# An antibody Fv against a Paenibacillus WGR domain-containing protein

The target is a WGR domain-containing protein from Paenibacillus.

Target sequence: MMTIRHSIACDGSDVLVRETGLRSFEVSIQARINPLGKGNVLETFAGLEEAVAAAEHFCKLHAAAKEQGYHLEEGYFVKVDKPKHHVGRLLQERKSPDDLAALLLAQI

Starting Fv, numbered sequentially along each chain: VH: QVQLQQPGAELVKPGASVKLSCKASGYDISTLTIHWVKQRPGRGLEWIGRIFPVIAYVAYNEKFKSKATLQVDKPSSTAYMQLSSLTSEDSAVYYCARQDLRRPSPFDYWGQGTTLTVSS VL: QAVVTQESALTTSPGETVTLTCRSSTGAVAEDHHANWVQEKPDHLFTGLIGGTSIRTPGVPARFSGSLIGDKAALTITGGQTEDEAIYFCALRFNDQNVFGGGTKLTVL

Predicted complex (target, then binder):
Amino acid sequence: MMTIRHSIACDGSDVLVRETGLRSFEVSIQARINPLGKGNVLETFAGLEEAVAAAEHFCKLHAAAKEQGYHLEEGYFVKVDKPKHHVGRLLQERKSPDDLAALLLAQI
Amino acid sequence: QVQLQQPGAELVKPGASVKLSCKASGYDISTLTIHWVKQRPGRGLEWIGRIFPVIAYVAYNEKFKSKATLQVDKPSSTAYMQLSSLTSEDSAVYYCARQDLRRPSPFDYWGQGTTLTVSS
Amino acid sequence: QAVVTQESALTTSPGETVTLTCRSSTGAVAEDHHANWVQEKPDHLFTGLIGGTSIRTPGVPARFSGSLIGDKAALTITGGQTEDEAIYFCALRFNDQNVFGGGTKLTVL
């Protein structure tokens, strides 16, 4: 049974933390203009506090990637002719927005 | 040839705000990170925060989150730090320093510091 | 809320090798802490020496080297010189934060 434990408004979408089981907390993104959509899972965490921090952090990472011409597609930041970047891994690593932007700028 | 230029001194009254400047030359200020650092005698260095102008990203030391605001004016190649609600605890020398986050790197260039005196 | 600790003072002589250390209250210092070493000389003259644990700023003399030794970051000055008398700060990165150590006053006699 999924229970919403946290929600953040993020650039036309909501980032949700859902409790999906014992020590299982799912961070997902759902468009506000499509309330019937299921959204996309970004990552799962064992702790609520960790998942909430990741949800808050995602909005900053998304803004940094978007400024560099990336968009979110199926849990990845993607841009034509560039390597994909797995959002769940970035959240697990606690990649800072400017570290992400610097990484994206350095790619050939 | 890279330089970060700061005014030598600022004198302000308690309760006021001040905007400290750091003018970059010899590189494009928008491409690299500027850090701000506070130094008081006997208290070493305190990291205040950093700004990455490309994405307008700012990270703050939690201690300074409600005290400092970091900005960059790209046309003038100048970074700014505004300090609000000044008290005597804010009297210090403040430095800006550059770092390239695209790879592991030093804080390679430092300004000469601005001595801020908060005096009634 | 990490605390970064350095020796408060060290004394060396010209030609000797000296090692300054940088300890974290959170545990062992690792590569992802991106240890930075900064030299302060009189009149607030700051020079970045080392970043990313071991990467020397171009133009910094080769006698300065950075490494990890045991649980600490280290700055080693091989064959120290009188002009190396200064205060040396380390900084460690913890996620989105940077924390400076208290600084080591190096005296060269």

All structures and binding effects described here are computed predictions, not measurements.

## CDR-H2 and the surroundings of target D98

Step 1 makes VH I55V and Y57R in the starting Fv, the first template, and predicted binding is weaker. In the template, VH I55 lies against target A64, E67, P97, D98 and A101, while VH Y57 covers target P97 and D98. The variant cannot be placed reliably. Lost nonpolar packing is a plausible cause, but either substitution could be responsible.

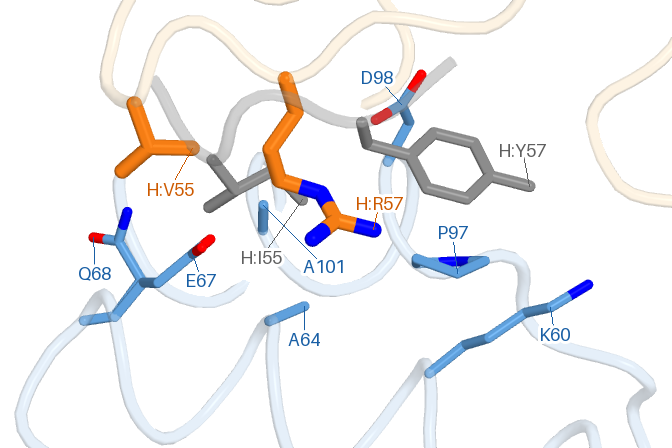
VH I55V and Y57R near target A64, E67, P97, D98 and A101, with old side chains gray, new ones orange and target residues blue. In every panel, a dashed line is a polar contact in that particular model; the text counts only contacts that most of the models share.

Step 2, VH R50K, is predicted to destabilize the complex. The arginine forms a salt bridge with target D98; with lysine, the binding orientation is uncertain. Since the charge is retained, the reach or hydrogen-bonding geometry of the guanidinium group probably matters.

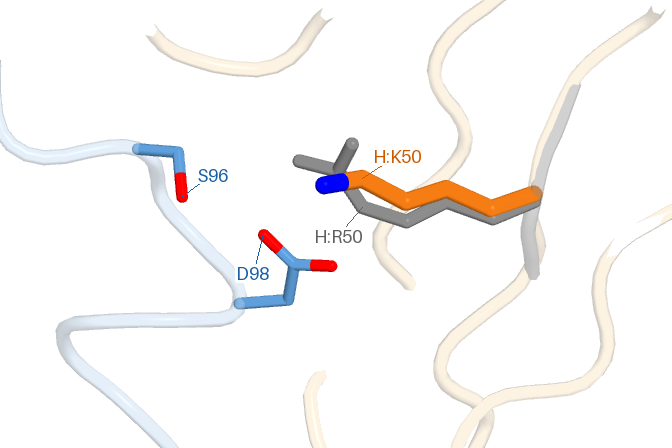
VH R50K beside target S96 and D98.

In step 3, VH R50K and R102K together give a predicted loss. The original arginines respectively pair with target D98 and rest on target A102, whereas the lysines have no dependable placement. The second substitution does not rescue the first.

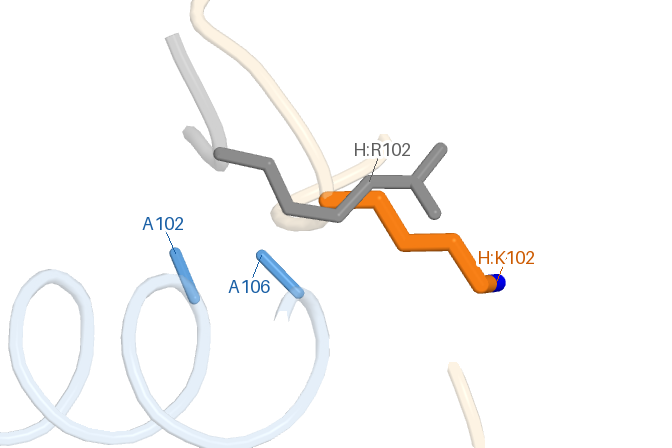
VH R102K near target A102 and A106.

Step 4 combines VH R50K with VL D96V and is expected to reduce affinity. VL D96 sits close to the equally negative target D98, so a neutral valine could relieve repulsion. No clear binding mode emerges, however, and any relief appears insufficient to offset replacing the arginine.

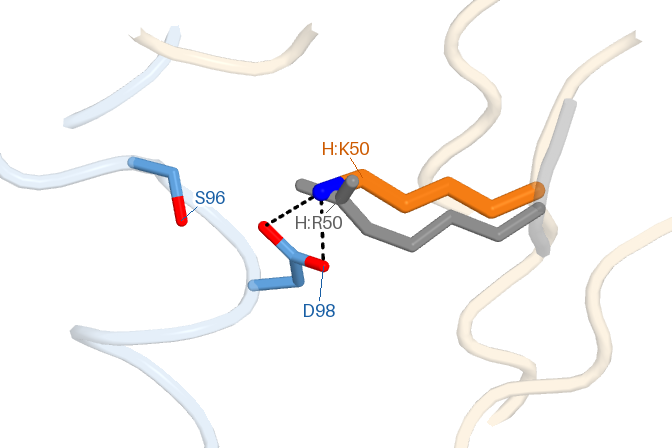
The VH R50K site with target S96 and D98.

With VH V54I and Y57L in step 5, the modelled interface deteriorates. The valine originally touches target L105, and the tyrosine target P97 and D98; the new contacts are unresolved. Both replacements are hydrophobic, which suggests that shape matters at one or both sites.

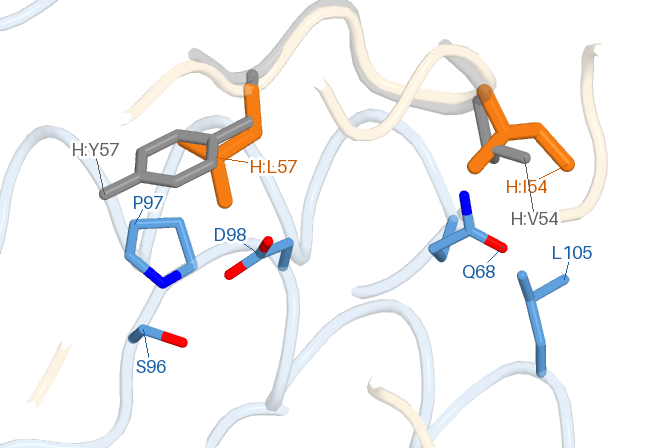
VH V54I and Y57L near target Q68, P97, D98 and L105.

## The VL periphery and the VH contact face

Step 6 introduces VL I55N, and predicted binding is stronger. Neither isoleucine nor asparagine at this CDR-L2 position makes a persistent contact with the target, so the contacts do not explain the gain. This variant becomes the template.

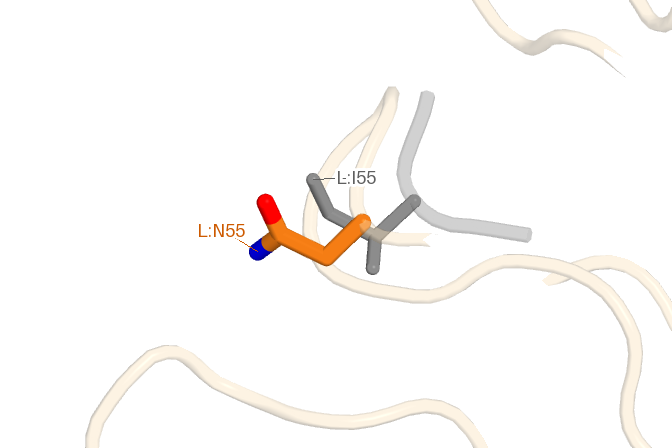
VL I55N, with no target residue close enough to be drawn.

Step 7, VH Y57W, brings a large predicted loss. Tyrosine lies against target P97 and D98, while the tryptophan variant has no well-defined position on the target. The larger indole may be hard to accommodate in the way this template binds.

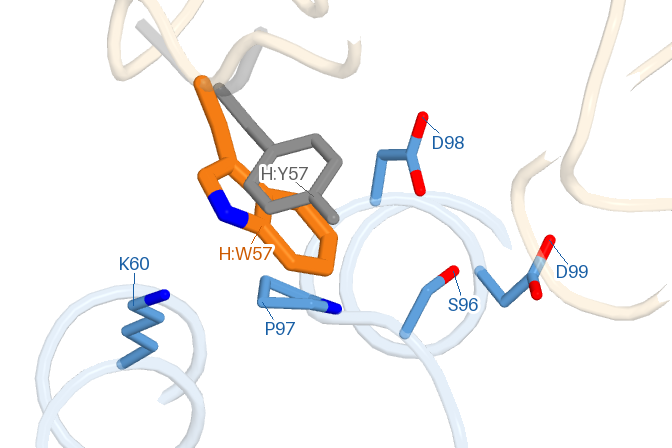
VH Y57W near target K60, S96, P97, D98 and D99.

Step 8 pairs VH Y57W with VL D96Q, and predicted binding is much weaker. Glutamine removes the negative charge near target D98, but the tyrosine covering target P97 and D98 is again replaced. The complex remains poorly defined, so neutralizing the VL residue does not compensate.

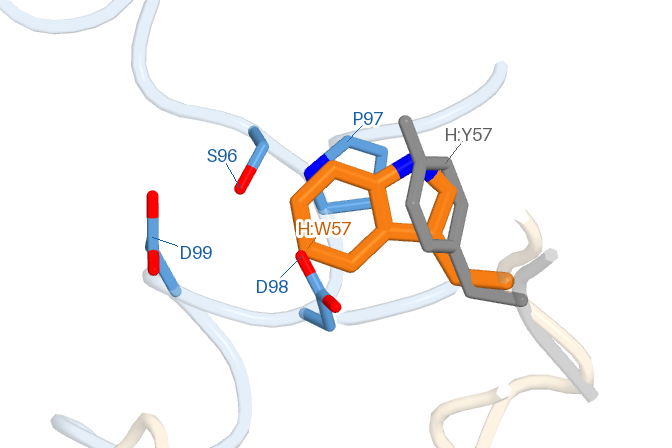
VH Y57W beside target S96, P97, D98 and D99.

VH F52M and Y57V, in step 9, are predicted to destabilize the complex severely. VH F52 spreads over target D98, A101, A102 and L105, and VH Y57 continues the cover to target P97. The new contacts cannot be assigned, but a flexible methionine and a short valine may be poor substitutes for two flat rings against this helix.

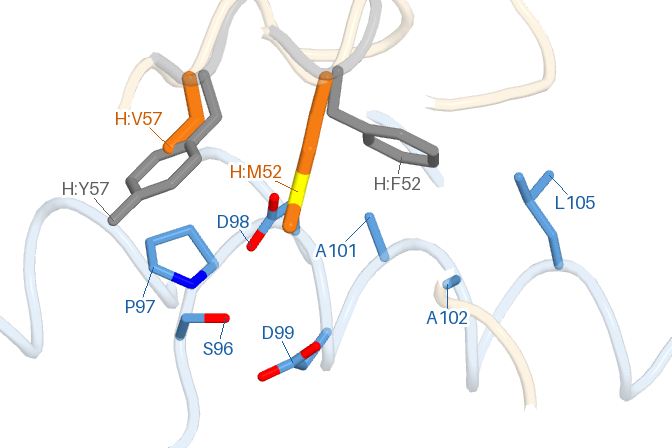
VH F52M and Y57V near target P97, D98, A101, A102 and L105.

Step 10 makes VH T31P and R50P and is expected to reduce affinity sharply. The threonine only grazes target L105, whereas the arginine supplies the salt bridge to target D98. No trustworthy arrangement is found for the variant. Proline cannot form that bridge, and either proline could also distort the backbone.

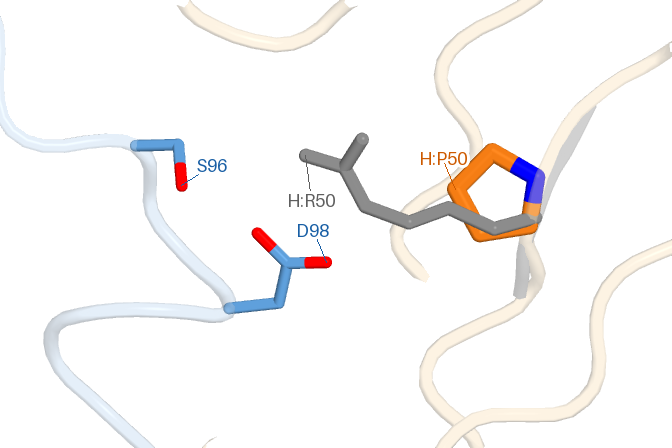
VH R50P beside target S96 and D98.

## The VH loops across the target helices

Step 11, VH I55V with P104L, leaves predicted binding essentially unchanged. The Fv shifts: VH V55 keeps the isoleucine's contacts with target A64 and P97, gives up E67, D98 and A101, and adds A63 and a backbone hydrogen bond to K60. Neither residue at VH 104 steadily touches the target.

Elsewhere, VH F52 trades target A102 and L105 for P97, VH V54 reaches target E67, VH Y57 reaches target S96, and VH R102 leaves target A106. These changes seem to balance, and the template is retained.

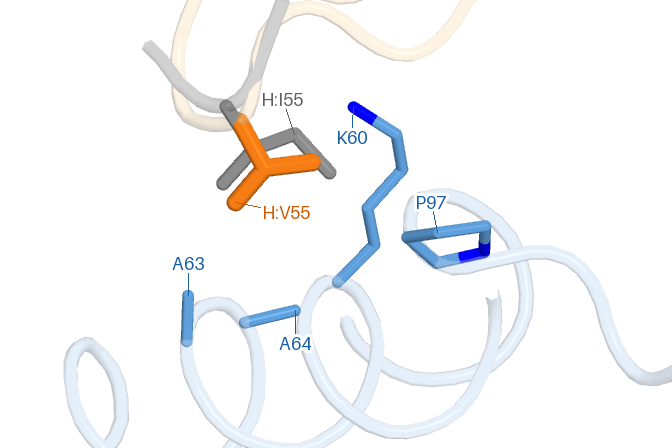
VH I55V among target K60, A63, A64 and P97.

In step 12, VH T31V and F52Y produce a large predicted gain. Valine packs against target L105, which threonine only brushed, a sensible pairing of nonpolar side chains. Tyrosine keeps the phenylalanine's contacts with target D98 and A101 but exchanges A102 and L105 for P97.

As the Fv repositions, VH R50 gains a hydrogen bond to target S96 and VH V54 meets target E67. VH I55 picks up target A63 while releasing E67, D98 and A101. The valine may secure target L105 as the ring moves away, although neither substitution can be credited alone. Both enter the template.

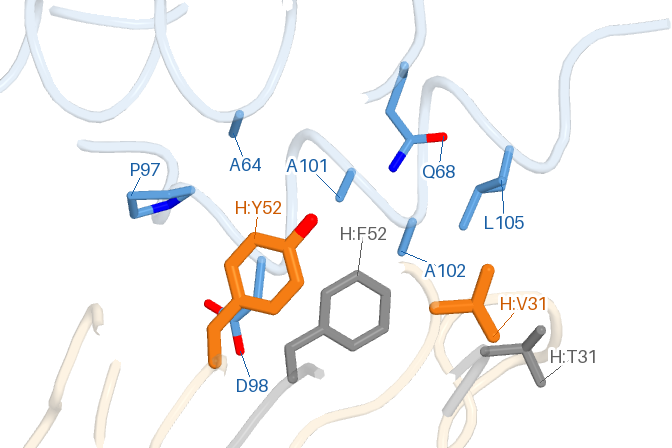
VH F52Y and T31V near target Q68, P97, D98, A101 and L105.

Step 13 introduces VH I55E and VL D96E, and the modelled interface deteriorates markedly. In the template, VH I55 nestles against target K60, A63, A64 and P97, while VL D96 lightly touches target S96. The variant's orientation is uncertain. Burying a carboxylate in the isoleucine's largely nonpolar site is a likely cost, though the VL substitution may contribute.

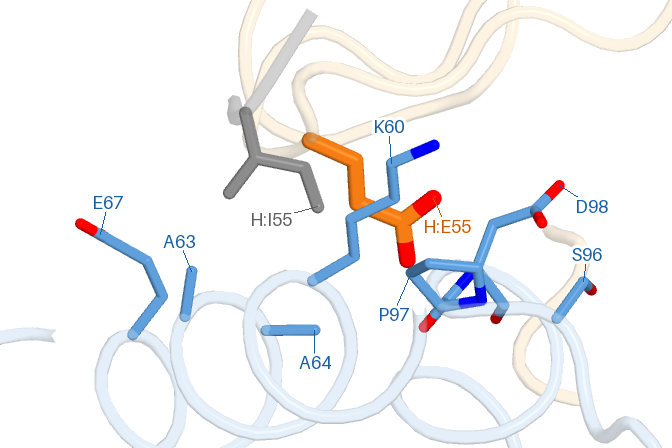
VH I55E near target K60, A63, A64 and P97.

Step 14, VH T33N with Y57S, is expected to reduce affinity. Asparagine packs against target D98 and hydrogen-bonds to it, where threonine made only a glancing contact. Serine, however, scarcely reaches target P97, whereas tyrosine covered K60, S96 and P97. VH R50 also loses its bond to target S96, and VH I55 its contact with target A64. The added hydrogen bond apparently cannot repay these losses.

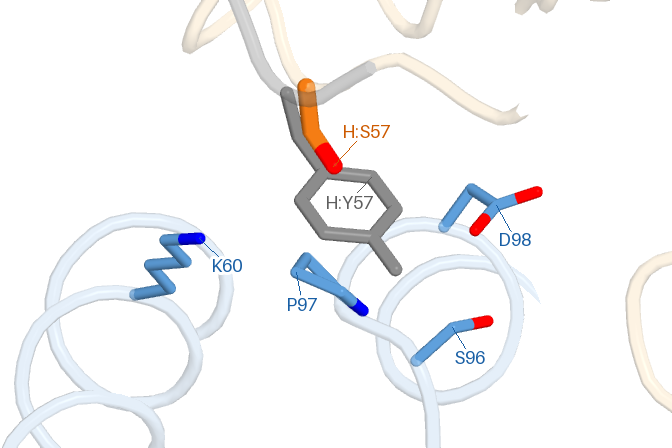
VH Y57S beside target K60, S96, P97 and D98.

## CDR-H3 and the surrounding loops

Step 15 makes VH P106A and VL A30T, for a large predicted loss. Neither position has a lasting target contact before or after, so the contacts offer no explanation. An indirect effect on loop conformation is possible.

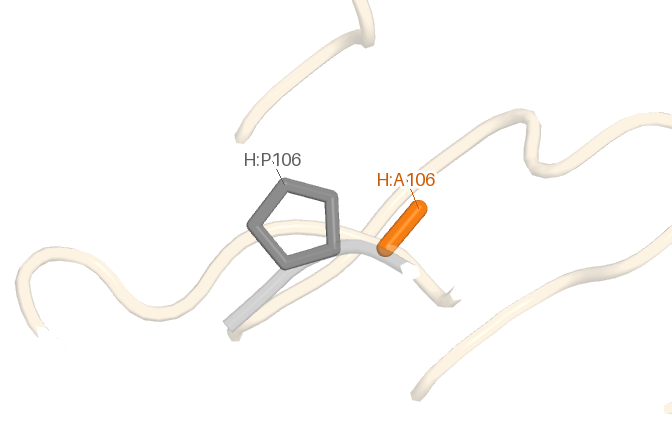
VH P106A, with no target residue near enough to be shown.

In step 16, VH I29L and Y57W are predicted to stabilize the complex. VH 29 makes no steady target contact in either form. Tryptophan preserves the tyrosine's packing on target K60, S96 and P97 and extends it to D98, although VL D96 now approaches the like charge of target D99. Both substitutions join the template.

The same tryptophan gave a large predicted loss in step 7. The repositioning in step 12 may have made room for it, or VH I29L may help indirectly; the steps do not separate these possibilities.

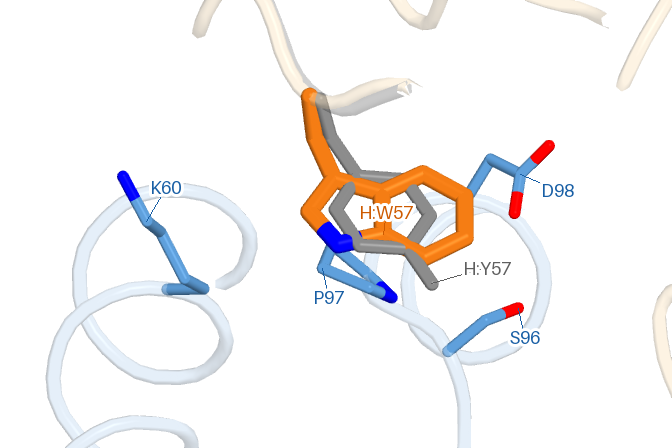
VH Y57W with target K60, S96, P97 and D98.

With VH L101Y and VL D96G in step 17, predicted binding is far weaker. The leucine fits against target D98 and A102, and the aspartate lies near target D99; the variant has no reliable binding mode. Tyrosine may crowd the helix, or glycine may loosen CDR-L3, outweighing any relief of charge repulsion.

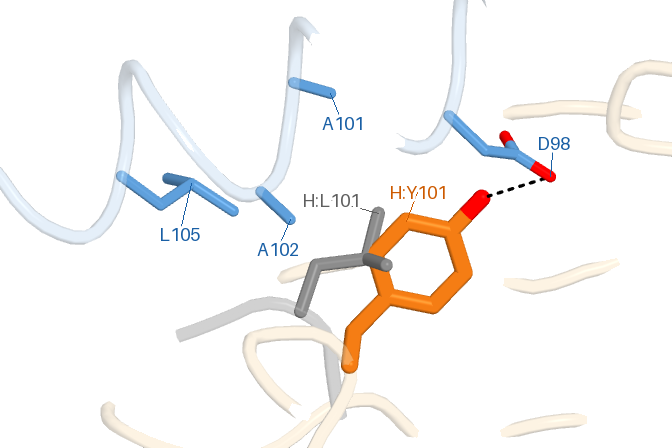
VH L101Y near target D98, A101, A102 and L105.

## The interface as a whole

The best design is the template from step 16, carrying VH I29L, T31V, F52Y and Y57W together with VL I55N. Its interface is modelled with confidence, and its predicted binding is much stronger than that of the starting Fv.

Final sequence: VH: QVQLQQPGAELVKPGASVKLSCKASGYDLSVLTIHWVKQRPGRGLEWIGRIYPVIAWVAYNEKFKSKATLQVDKPSSTAYMQLSSLTSEDSAVYYCARQDLRRPSPFDYWGQGTTLTVSS VL: QAVVTQESALTTSPGETVTLTCRSSTGAVAEDHHANWVQEKPDHLFTGLIGGTSNRTPGVPARFSGSLIGDKAALTITGGQTEDEAIYFCALRFNDQNVFGGGTKLTVL

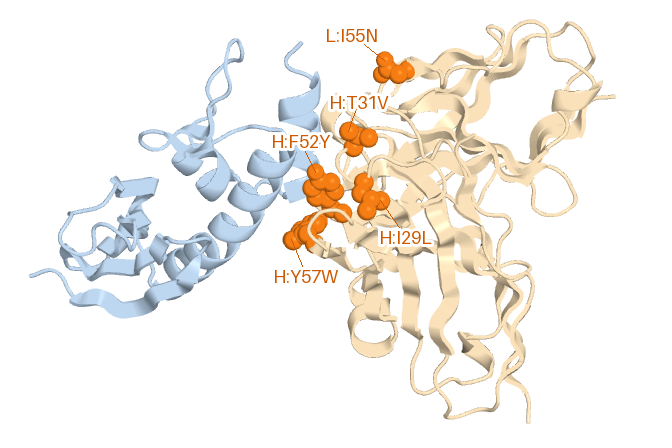
The final complex, with the target pale blue, the binder pale orange and side chains that differ from the start as orange spheres.

The predictions favor a polar anchor around target D98. VH R50 forms a salt bridge there and a hydrogen bond to target S96, VH T33 hydrogen-bonds to target D98, and VL R93 pairs with target D99. Aromatic rings flank this anchor: VH W57 covers target K60 and S96 through D98, while VH Y52 lies on target A64, P97, D98 and A101 and hydrogen-bonds to Q68.

Aliphatic side chains complete the modelled fit, with VH V31 on target L105, VH V54 on target E67, VH I55 on target A63, A64 and P97, and VH L101 on target D98 and A102.

The predictions disfavor replacing VH R50, even with lysine. On the evidence of paired substitutions, they also disfavor nonaromatic residues at VH 52 and 57, an acid at VH 55 and a bulky ring at VH 101. Tryptophan at VH 57 is favored only in a suitable background. VL D96 remains near a like charge, but it is never replaced alone, so the value of removing it is unresolved.